Substitutions in a minibinder against FliL

The target is the flagellar protein FliL from Reinekea.

Target sequence: MLSRCFKNRFRFFALSCAVSMGFSFAVAADLPPGTAYVELQPAFTLNYGQTTKVRYLQAAVTLRVRDELAAVVVAVHLDAIRHEIIMLFARQSEETVRSSVGREDILEQALEAVQALMIKETGEILVDRVLFTSWVVQS

Starting binder, 67 residues: QSPTQRAAIESIREFLEELLEEARRRHRGGPRGREIERLRRELRRLVREGRPDYRAFASVYRRIRAL

Folding the sequences together gives this model.
Amino acid sequence: MLSRCFKNRFRFFALSCAVSMGFSFAVAADLPPGTAYVELQPAFTLNYGQTTKVRYLQAAVTLRVRDELAAVVVAVHLDAIRHEIIMLFARQSEETVRSSVGREDILEQALEAVQALMIKETGEILVDRVLFTSWVVQS
Amino acid sequence: QSPTQRAAIESIREFLEELLEEARRRHRGGPRGREIERLRRELRRLVREGRPDYRAFASVYRRIRAL
Repeated sequence: MLSRCFKNRFRFFALSCAVSMGFSFAVAADLPPGTAYVELQPAFTLNYGQTTKVRYLQAAVTLRVRDELAAVVVAVHLDAIRHEIIMLFARQSEETVRSSVGREDILEQALEAVQALMIKETGEILVDRVLFTSWVVQS
Repeated sequence: QSPTQRAAIESIREFLEELLEEARRRHRGGPRGREIERLRRELRRLVREGRPDYRAFASVYRRIRAL
């Protein structure tokens, strides 16, 4: 690891190749220490169907939060978070819900809505990712 | 201010008091006892103030984890 320049750019430290300099520390970027997951129970079910056809979305949603303290705070706000996600899903067309591009757009909007709610309530974003751990569209 | 914000402060208090008690047991008789008690006093002050100051609670949390 001597080949690392004194630089804050740390491109060749592929694994836990940490330097003793503060700016040069590399931590495994995938999993910040203390990362926690909060599952939104129960799963979401929304009906888009017409009278003669049954069409609905069943979605399981999990929030990734930065640490256990964030999880404690997020857990207190779960009813408000569920409301935001229900309203987001209810605004979508069936076509959007069925498409992979639409699913990704919904996921991005869900993260933005949850983060905005957390900023309003706590002054911090707290949630760094939304995951659709199940996404079932039936027609 | 809201009932939900008050509930959040109480949940934070319970969580951090438990962490402080774990730290006290881990460091029994050691040099970190005074820092643990300073953190406990700071936590109690933040709870008494009753403001949803997440950054201040997060600062206490990180200092507990550093023990």

All the structures and binding changes here are computed predictions, and none has been measured at the bench.

The first variant is A58→S, in the binder's third helix, where the alanine just grazes the target's L69. Carrying A58→S, the binder is predicted to bind more strongly than the starting design, and the serine stays. It makes the same light contact, while elsewhere the binder's Q5 gains a hydrogen bond to the target's E121. A small shift in seating may be responsible, since the serine's own contacts explain little.

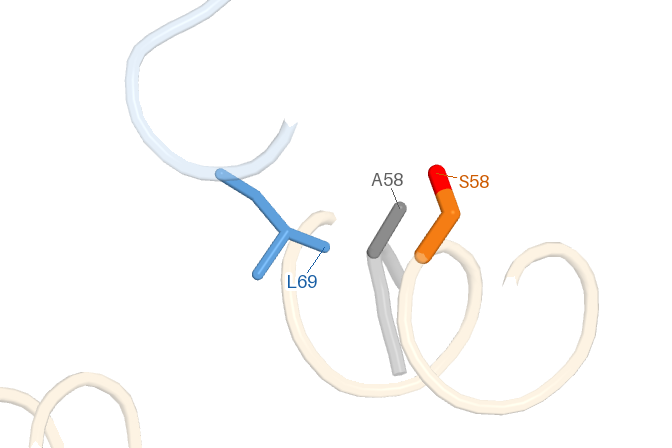
A58→S beside the target's L69, with the old side chain in gray, the new one in orange and target residues in blue. The close-ups each come from a single predicted structure, whose polar contacts are dashed; the description keeps to bonds found in a majority of the models.

S11→A changes a serine in the binder's first helix that brushes the target's V72 and V76. The substitution is predicted to improve binding, and it is carried forward. The contacts are unchanged, but alanine favors a helix more than serine does and puts no hydroxyl beside the valines, either of which could account for the gain.

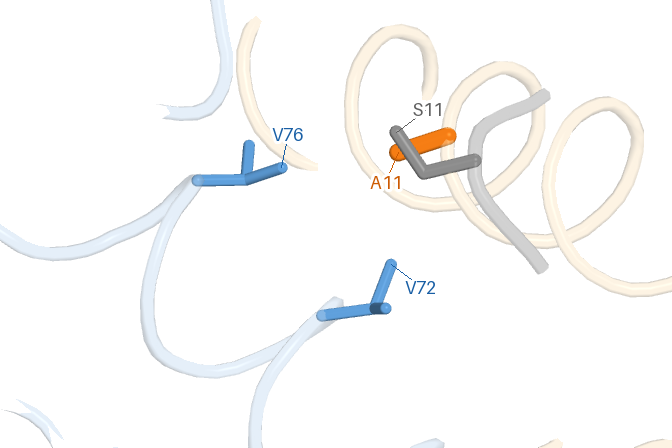
S11→A with the target's V72 and V76.

Y61→I replaces a third-helix tyrosine that lies against the target's D67 and L69. Predicted binding after this substitution deteriorates sharply relative to the best design so far. Isoleucine keeps L69 but loses D67, which suggests that the ring's reach and broad face are needed to cover both.

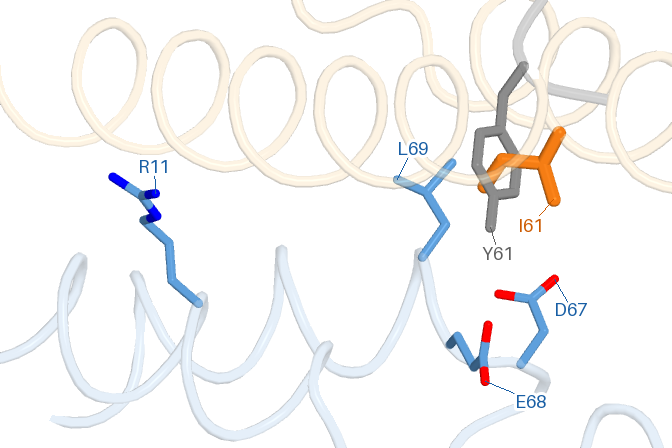
Y61→I with the target's D67, E68 and L69, and its R11 also drawn.

Y54→I falls in the loop before the binder's third helix. Here the tyrosine packs against the target's L69, A70, V73, E124 and L126, and hydrogen-bonds to D67 and the backbone of A70. Swap in isoleucine and the modelled binder ends up stronger, making A58→S/S11→A/Y54→I the best design so far. Isoleucine gives up D67, L69 and A70, keeps the rest, and adds packing and a backbone-to-backbone hydrogen bond with the target's T122. The binder's S58 also gains a hydrogen bond to E124. The shorter side chain seems to let the binder's loop settle against this part of the target.

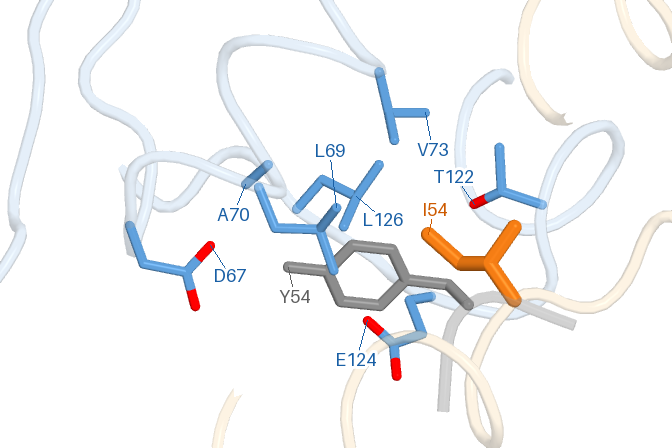
Y54→I among the target's D67, L69, A70, V73, T122, E124 and L126.

P52→L alters the same binder loop, at a proline in only glancing contact with the target's E121 and T122. Predicted affinity is about maintained, and the substitution is not kept. Leucine packs against T122, and the binder's R55 forms a salt bridge with E124. In exchange, the binder's T4 leaves the target's V76, Q5 loses its hydrogen bond to the E121 side chain, and I54 loses its backbone bond to T122. The gains and losses may simply cancel.

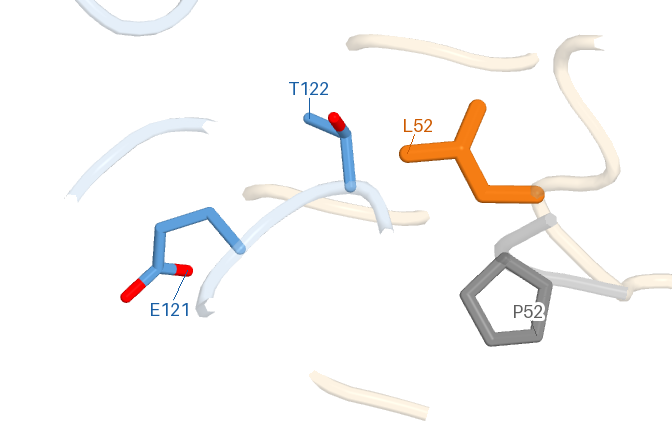
P52→L near the target's E121 and T122, with the old binder laid onto the new pose.

I54→L exchanges the binder's isoleucine for its isomer, at the site formed by the target's V73, T122, E124 and L126. Here computed binding suffers badly. Leucine touches the same residues and keeps the backbone bond, but the binder's Q5 loses its hydrogen bonds to both the side chain and backbone of E121, and R55 comes away from E124. Moving the branch point one carbon outward may be enough to unsettle the neighboring contacts.

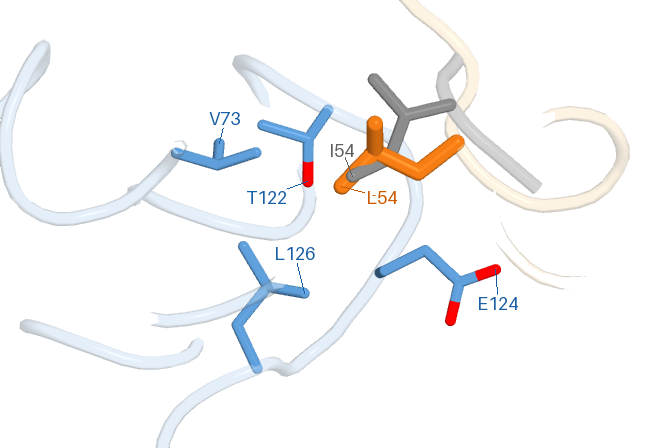
I54→L with the target's V73, T122, E124 and L126.

F15→W enlarges a first-helix ring that rests on the target's E68, L69 and V72. With tryptophan, the binder is expected to be much weaker than the best design so far. The complex cannot be placed reliably, so there are no new contacts to read. My guess is that the indole is too large for the space.

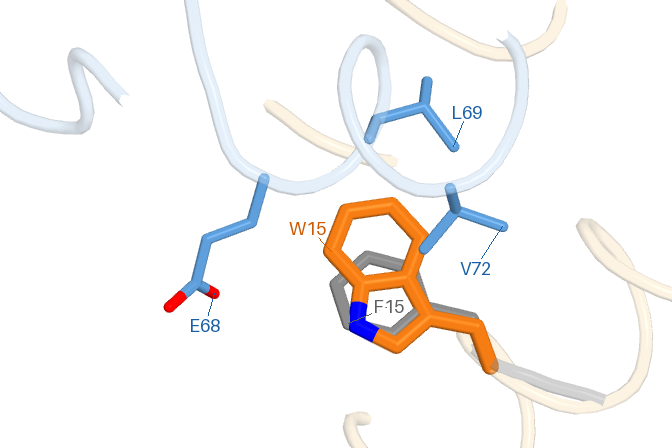
F15→W by the target's E68, L69 and V72, with the variant laid onto the earlier design's pose.

I54→N puts a polar side chain where the binder's isoleucine meets the target's V73, T122, E124 and L126. It is predicted to impair binding. Asparagine holds on to T122 and E124 and adds a hydrogen bond to the latter, while the binder's S58 gains one to the target's R66. Packing against V73 and L126 is gone, however, and the polar gains apparently do not make up for it. The predicted loss is smaller than with leucine, so hydrophobicity alone cannot be what this position needs.

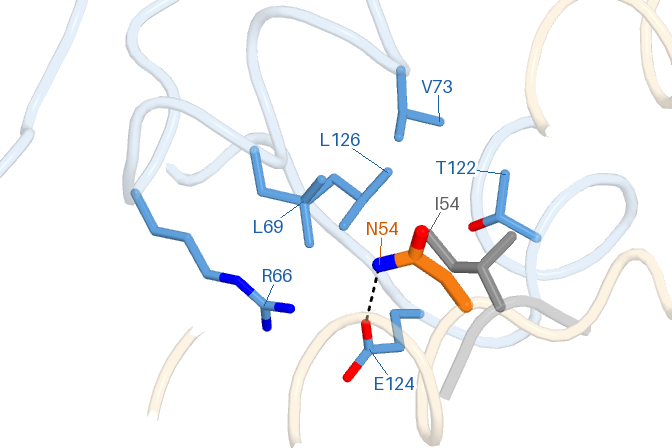
I54→N with the target's R66, L69, V73, T122, E124 and L126.

R55→Q removes a positive charge from the binder's third helix, where the arginine lies against the target's E124. Modelled binding after the change is far poorer. Glutamine packs against E124 and hydrogen-bonds to it, but the pose shifts, and the binder loses the T4 contact with V76, the Q5 bond to the E121 side chain and the I54 backbone bond to T122. P52→L lost these too without a predicted penalty, so the likelier cause is the missing charge or length beside an acidic loop.

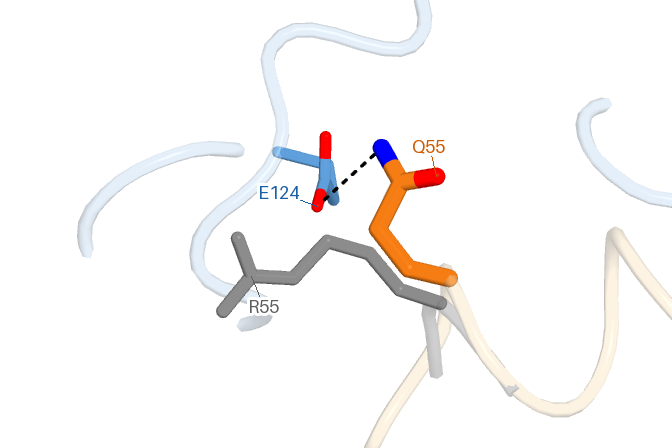
R55→Q at the target's E124, with the old binder laid onto the new pose.

A7→L adds bulk in the binder's first helix, at an alanine that only skims the target's V76. Put in leucine and the binder is expected to bind much like the best design so far, so alanine stays. Leucine also only skims V76, and the binder's S58 picks up a hydrogen bond to the target's R66. This position appears to lie at the rim, with room to spare.

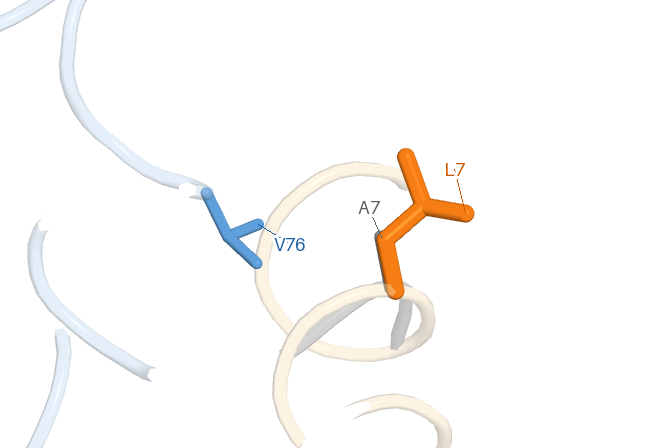
A7→L beside the target's V76.

F15→L trades the binder's ring on the target's E68, L69 and V72 for an aliphatic side chain. Predicted affinity holds about level, and phenylalanine is retained. Leucine covers the same residues, while the binder's Y61 gains contact with E68 and its A8 loses contact with V76. A suitably sized hydrophobic group seems to be enough here, aromatic or not.

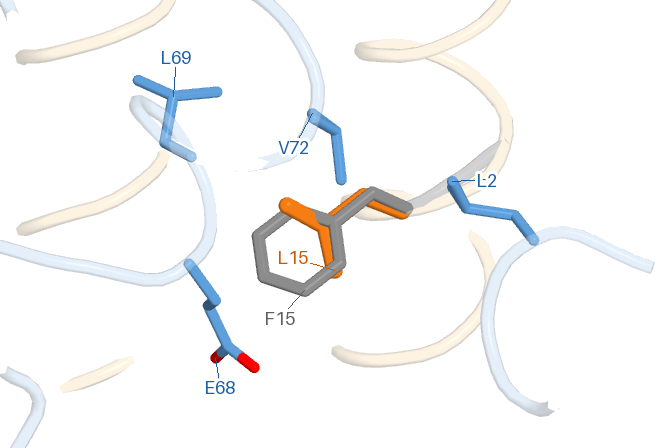
F15→L with the target's E68, L69, V72 and L2, the old binder laid onto the new pose.

I54→P changes the binder residue that packs against the target's V73, T122, E124 and L126 and shares a backbone hydrogen bond with T122. In the prediction, binding suffers severely. Proline still touches T122 and E124, but loses V73, L126 and the backbone bond, for which it has no amide hydrogen to offer. The binder's D53 comes close to the like-charged E124, T4 leaves V76, and Q5 lets go of E121. Proline probably fails to supply both the reach and the backbone this site favors.

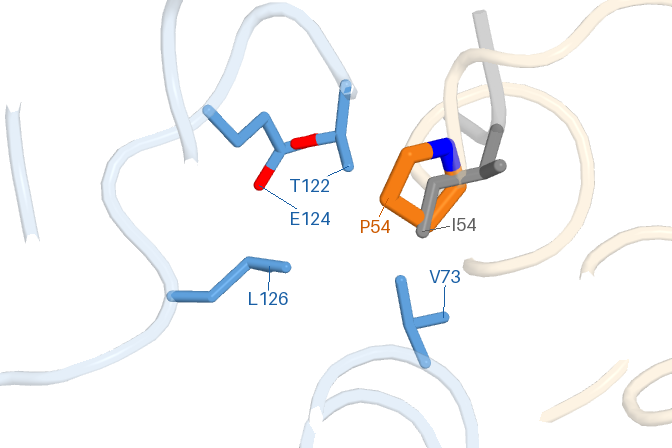
I54→P with the target's V73, T122, E124 and L126, the old binder laid onto the new pose.

F15→E introduces an acid where the binder's phenylalanine covers the target's E68, L69 and V72. Carrying it, the binder is predicted to be far weaker than the best design so far. No trustworthy pose emerges, but a carboxylate would plausibly be costly to bury against L69 and V72, and would be repelled by E68.

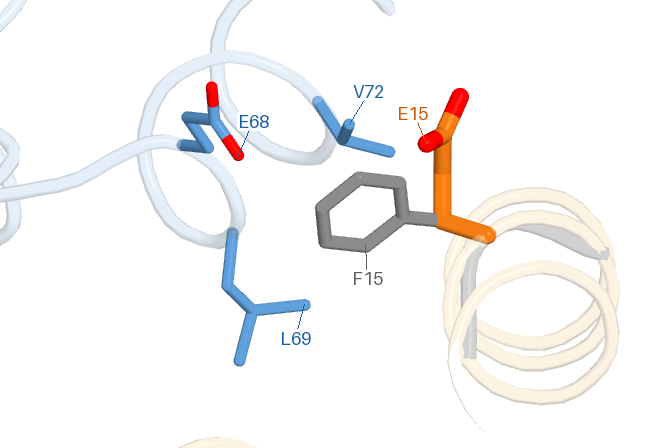
F15→E by the target's E68, L69 and V72, with the variant laid onto the earlier design's pose.

A11→H puts a ring in place of the binder's alanine that lightly contacts the target's V72 and V76. It is expected to impair binding greatly. Histidine packs against V76, the binder's F15 picks up the target's F10, and R55 forms a salt bridge with E124, yet T4 leaves V76 and Q5 loses its hold on E121. The larger side chain may prop the first helix out of position. Given the earlier comparison with serine, small and nonpolar looks best here.

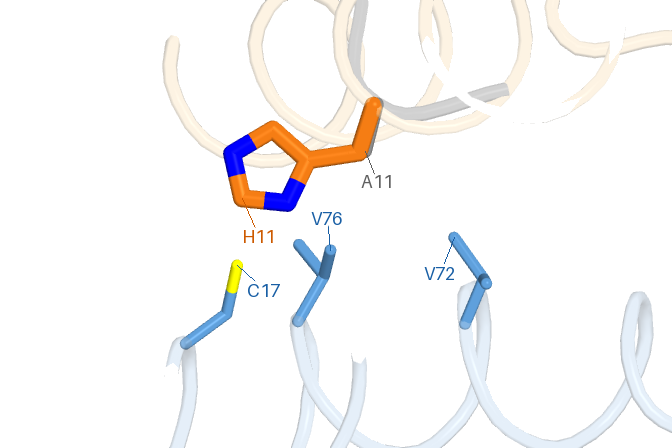
A11→H with the target's V72, V76 and C17, the old binder laid onto the new pose.

Y61→L replaces the binder's tyrosine lying across the target's D67 and L69. Computed binding deteriorates steeply. Leucine makes only faint contact with either residue, and the remaining contacts rearrange much as they did with P52→L, including the R55 salt bridge to E124. Together with the isoleucine result, this suggests that a shorter aliphatic side chain cannot stand in for tyrosine, though it leaves open whether the ring or the hydroxyl matters more.

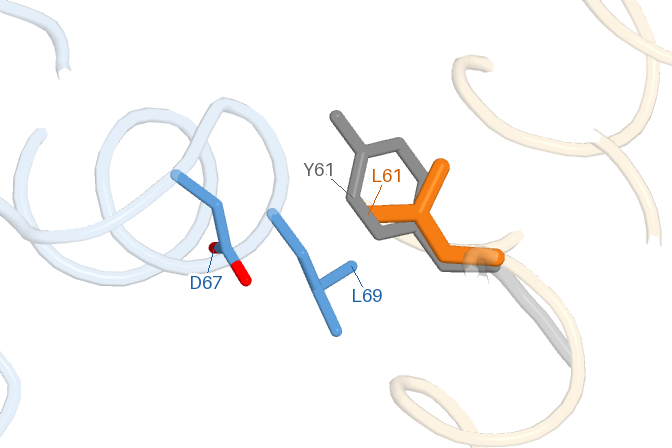
Y61→L with the target's D67 and L69, the old binder laid onto the new pose.

F15→P places proline within the binder's first helix, at the residue packed against the target's E68, L69 and V72. With this swap the binder is expected to end up much weaker. The pose is too uncertain to interpret, although proline would likely both distort the helix and leave the hydrophobic patch uncovered.

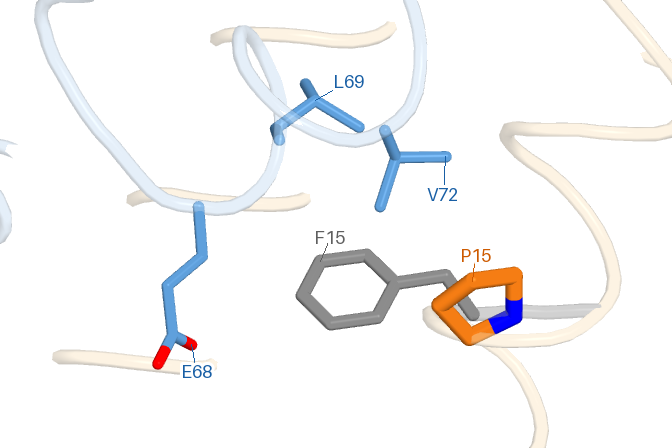
F15→P by the target's E68, L69 and V72, with the variant laid onto the earlier design's pose.

A7→E brings a charge to the binder's alanine that grazes the target's V76. Predicted affinity is essentially maintained, and the substitution is not adopted. Glutamate packs against V76, presumably leaving its carboxylate in solvent. That leucine and glutamate are both tolerated fits an exposed position.

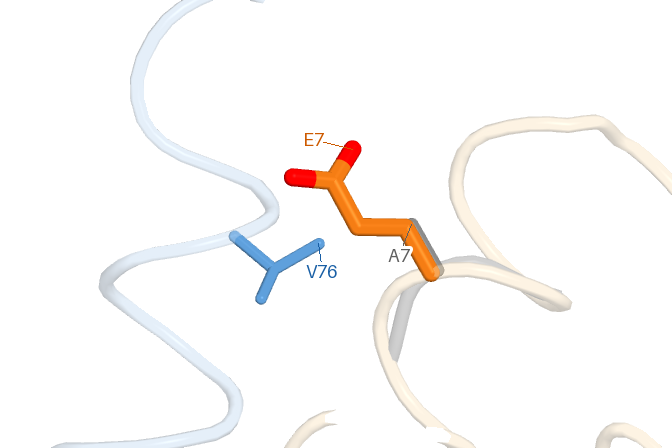
A7→E beside the target's V76.

R55→N shortens and neutralizes the binder's arginine that rests on the target's E124. Here modelled binding suffers heavily. Asparagine packs against E124 and hydrogen-bonds to it, and the binder's S58 bonds to the target's R66. The T4, Q5 and I54 contacts lost with glutamine are lost again, and the binder's D53 approaches E124. Arginine may help by offsetting these nearby negative charges, even without a salt bridge.

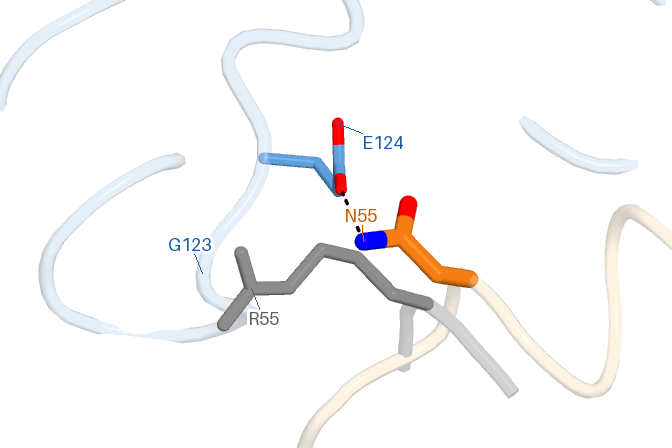
R55→N with the target's G123 and E124.

The best design overall is A58→S/S11→A/Y54→I, which has a confidently modelled interface and is predicted to bind far better than the starting design.

Final binder: QSPTQRAAIEAIREFLEELLEEARRRHRGGPRGREIERLRRELRRLVREGRPDIRAFSSVYRRIRAL

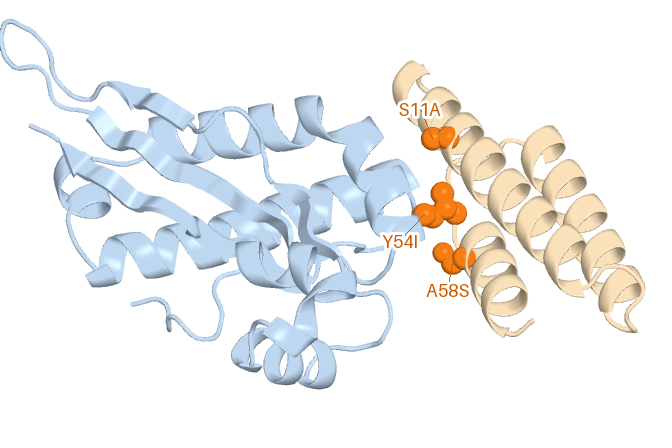
The final complex, with the target in pale blue, the binder in pale orange and the side chains that differ from the start as orange spheres.

The predictions favor a binder that covers the target's hydrophobic L69, V72, V73 and V76 while engaging the neighboring E121 to L126 stretch. In the binder's first helix, T4, A8, I12 and F15 supply the packing and Q5 hydrogen-bonds to E121, although only F15 among these was varied. Position 15 is predicted to do best with phenylalanine or leucine, and poorly with tryptophan, glutamate or proline. Position 11 favors alanine over serine and especially over histidine, whereas position 7 is permissive.

Across the rest of the binder's interface, the predictions favor isoleucine at 54, packed against the target's V73 and L126 with its backbone bonded to T122, ahead of tyrosine, leucine, asparagine or proline. They favor the long, positive arginine at 55 and serine at 58, both facing the target's E124, and tyrosine at 61 across D67 and L69. The changes to avoid are neutral amides at 55, shorter aliphatic side chains at 61, and any that buy a hydrogen bond at the cost of the hydrophobic packing at 54.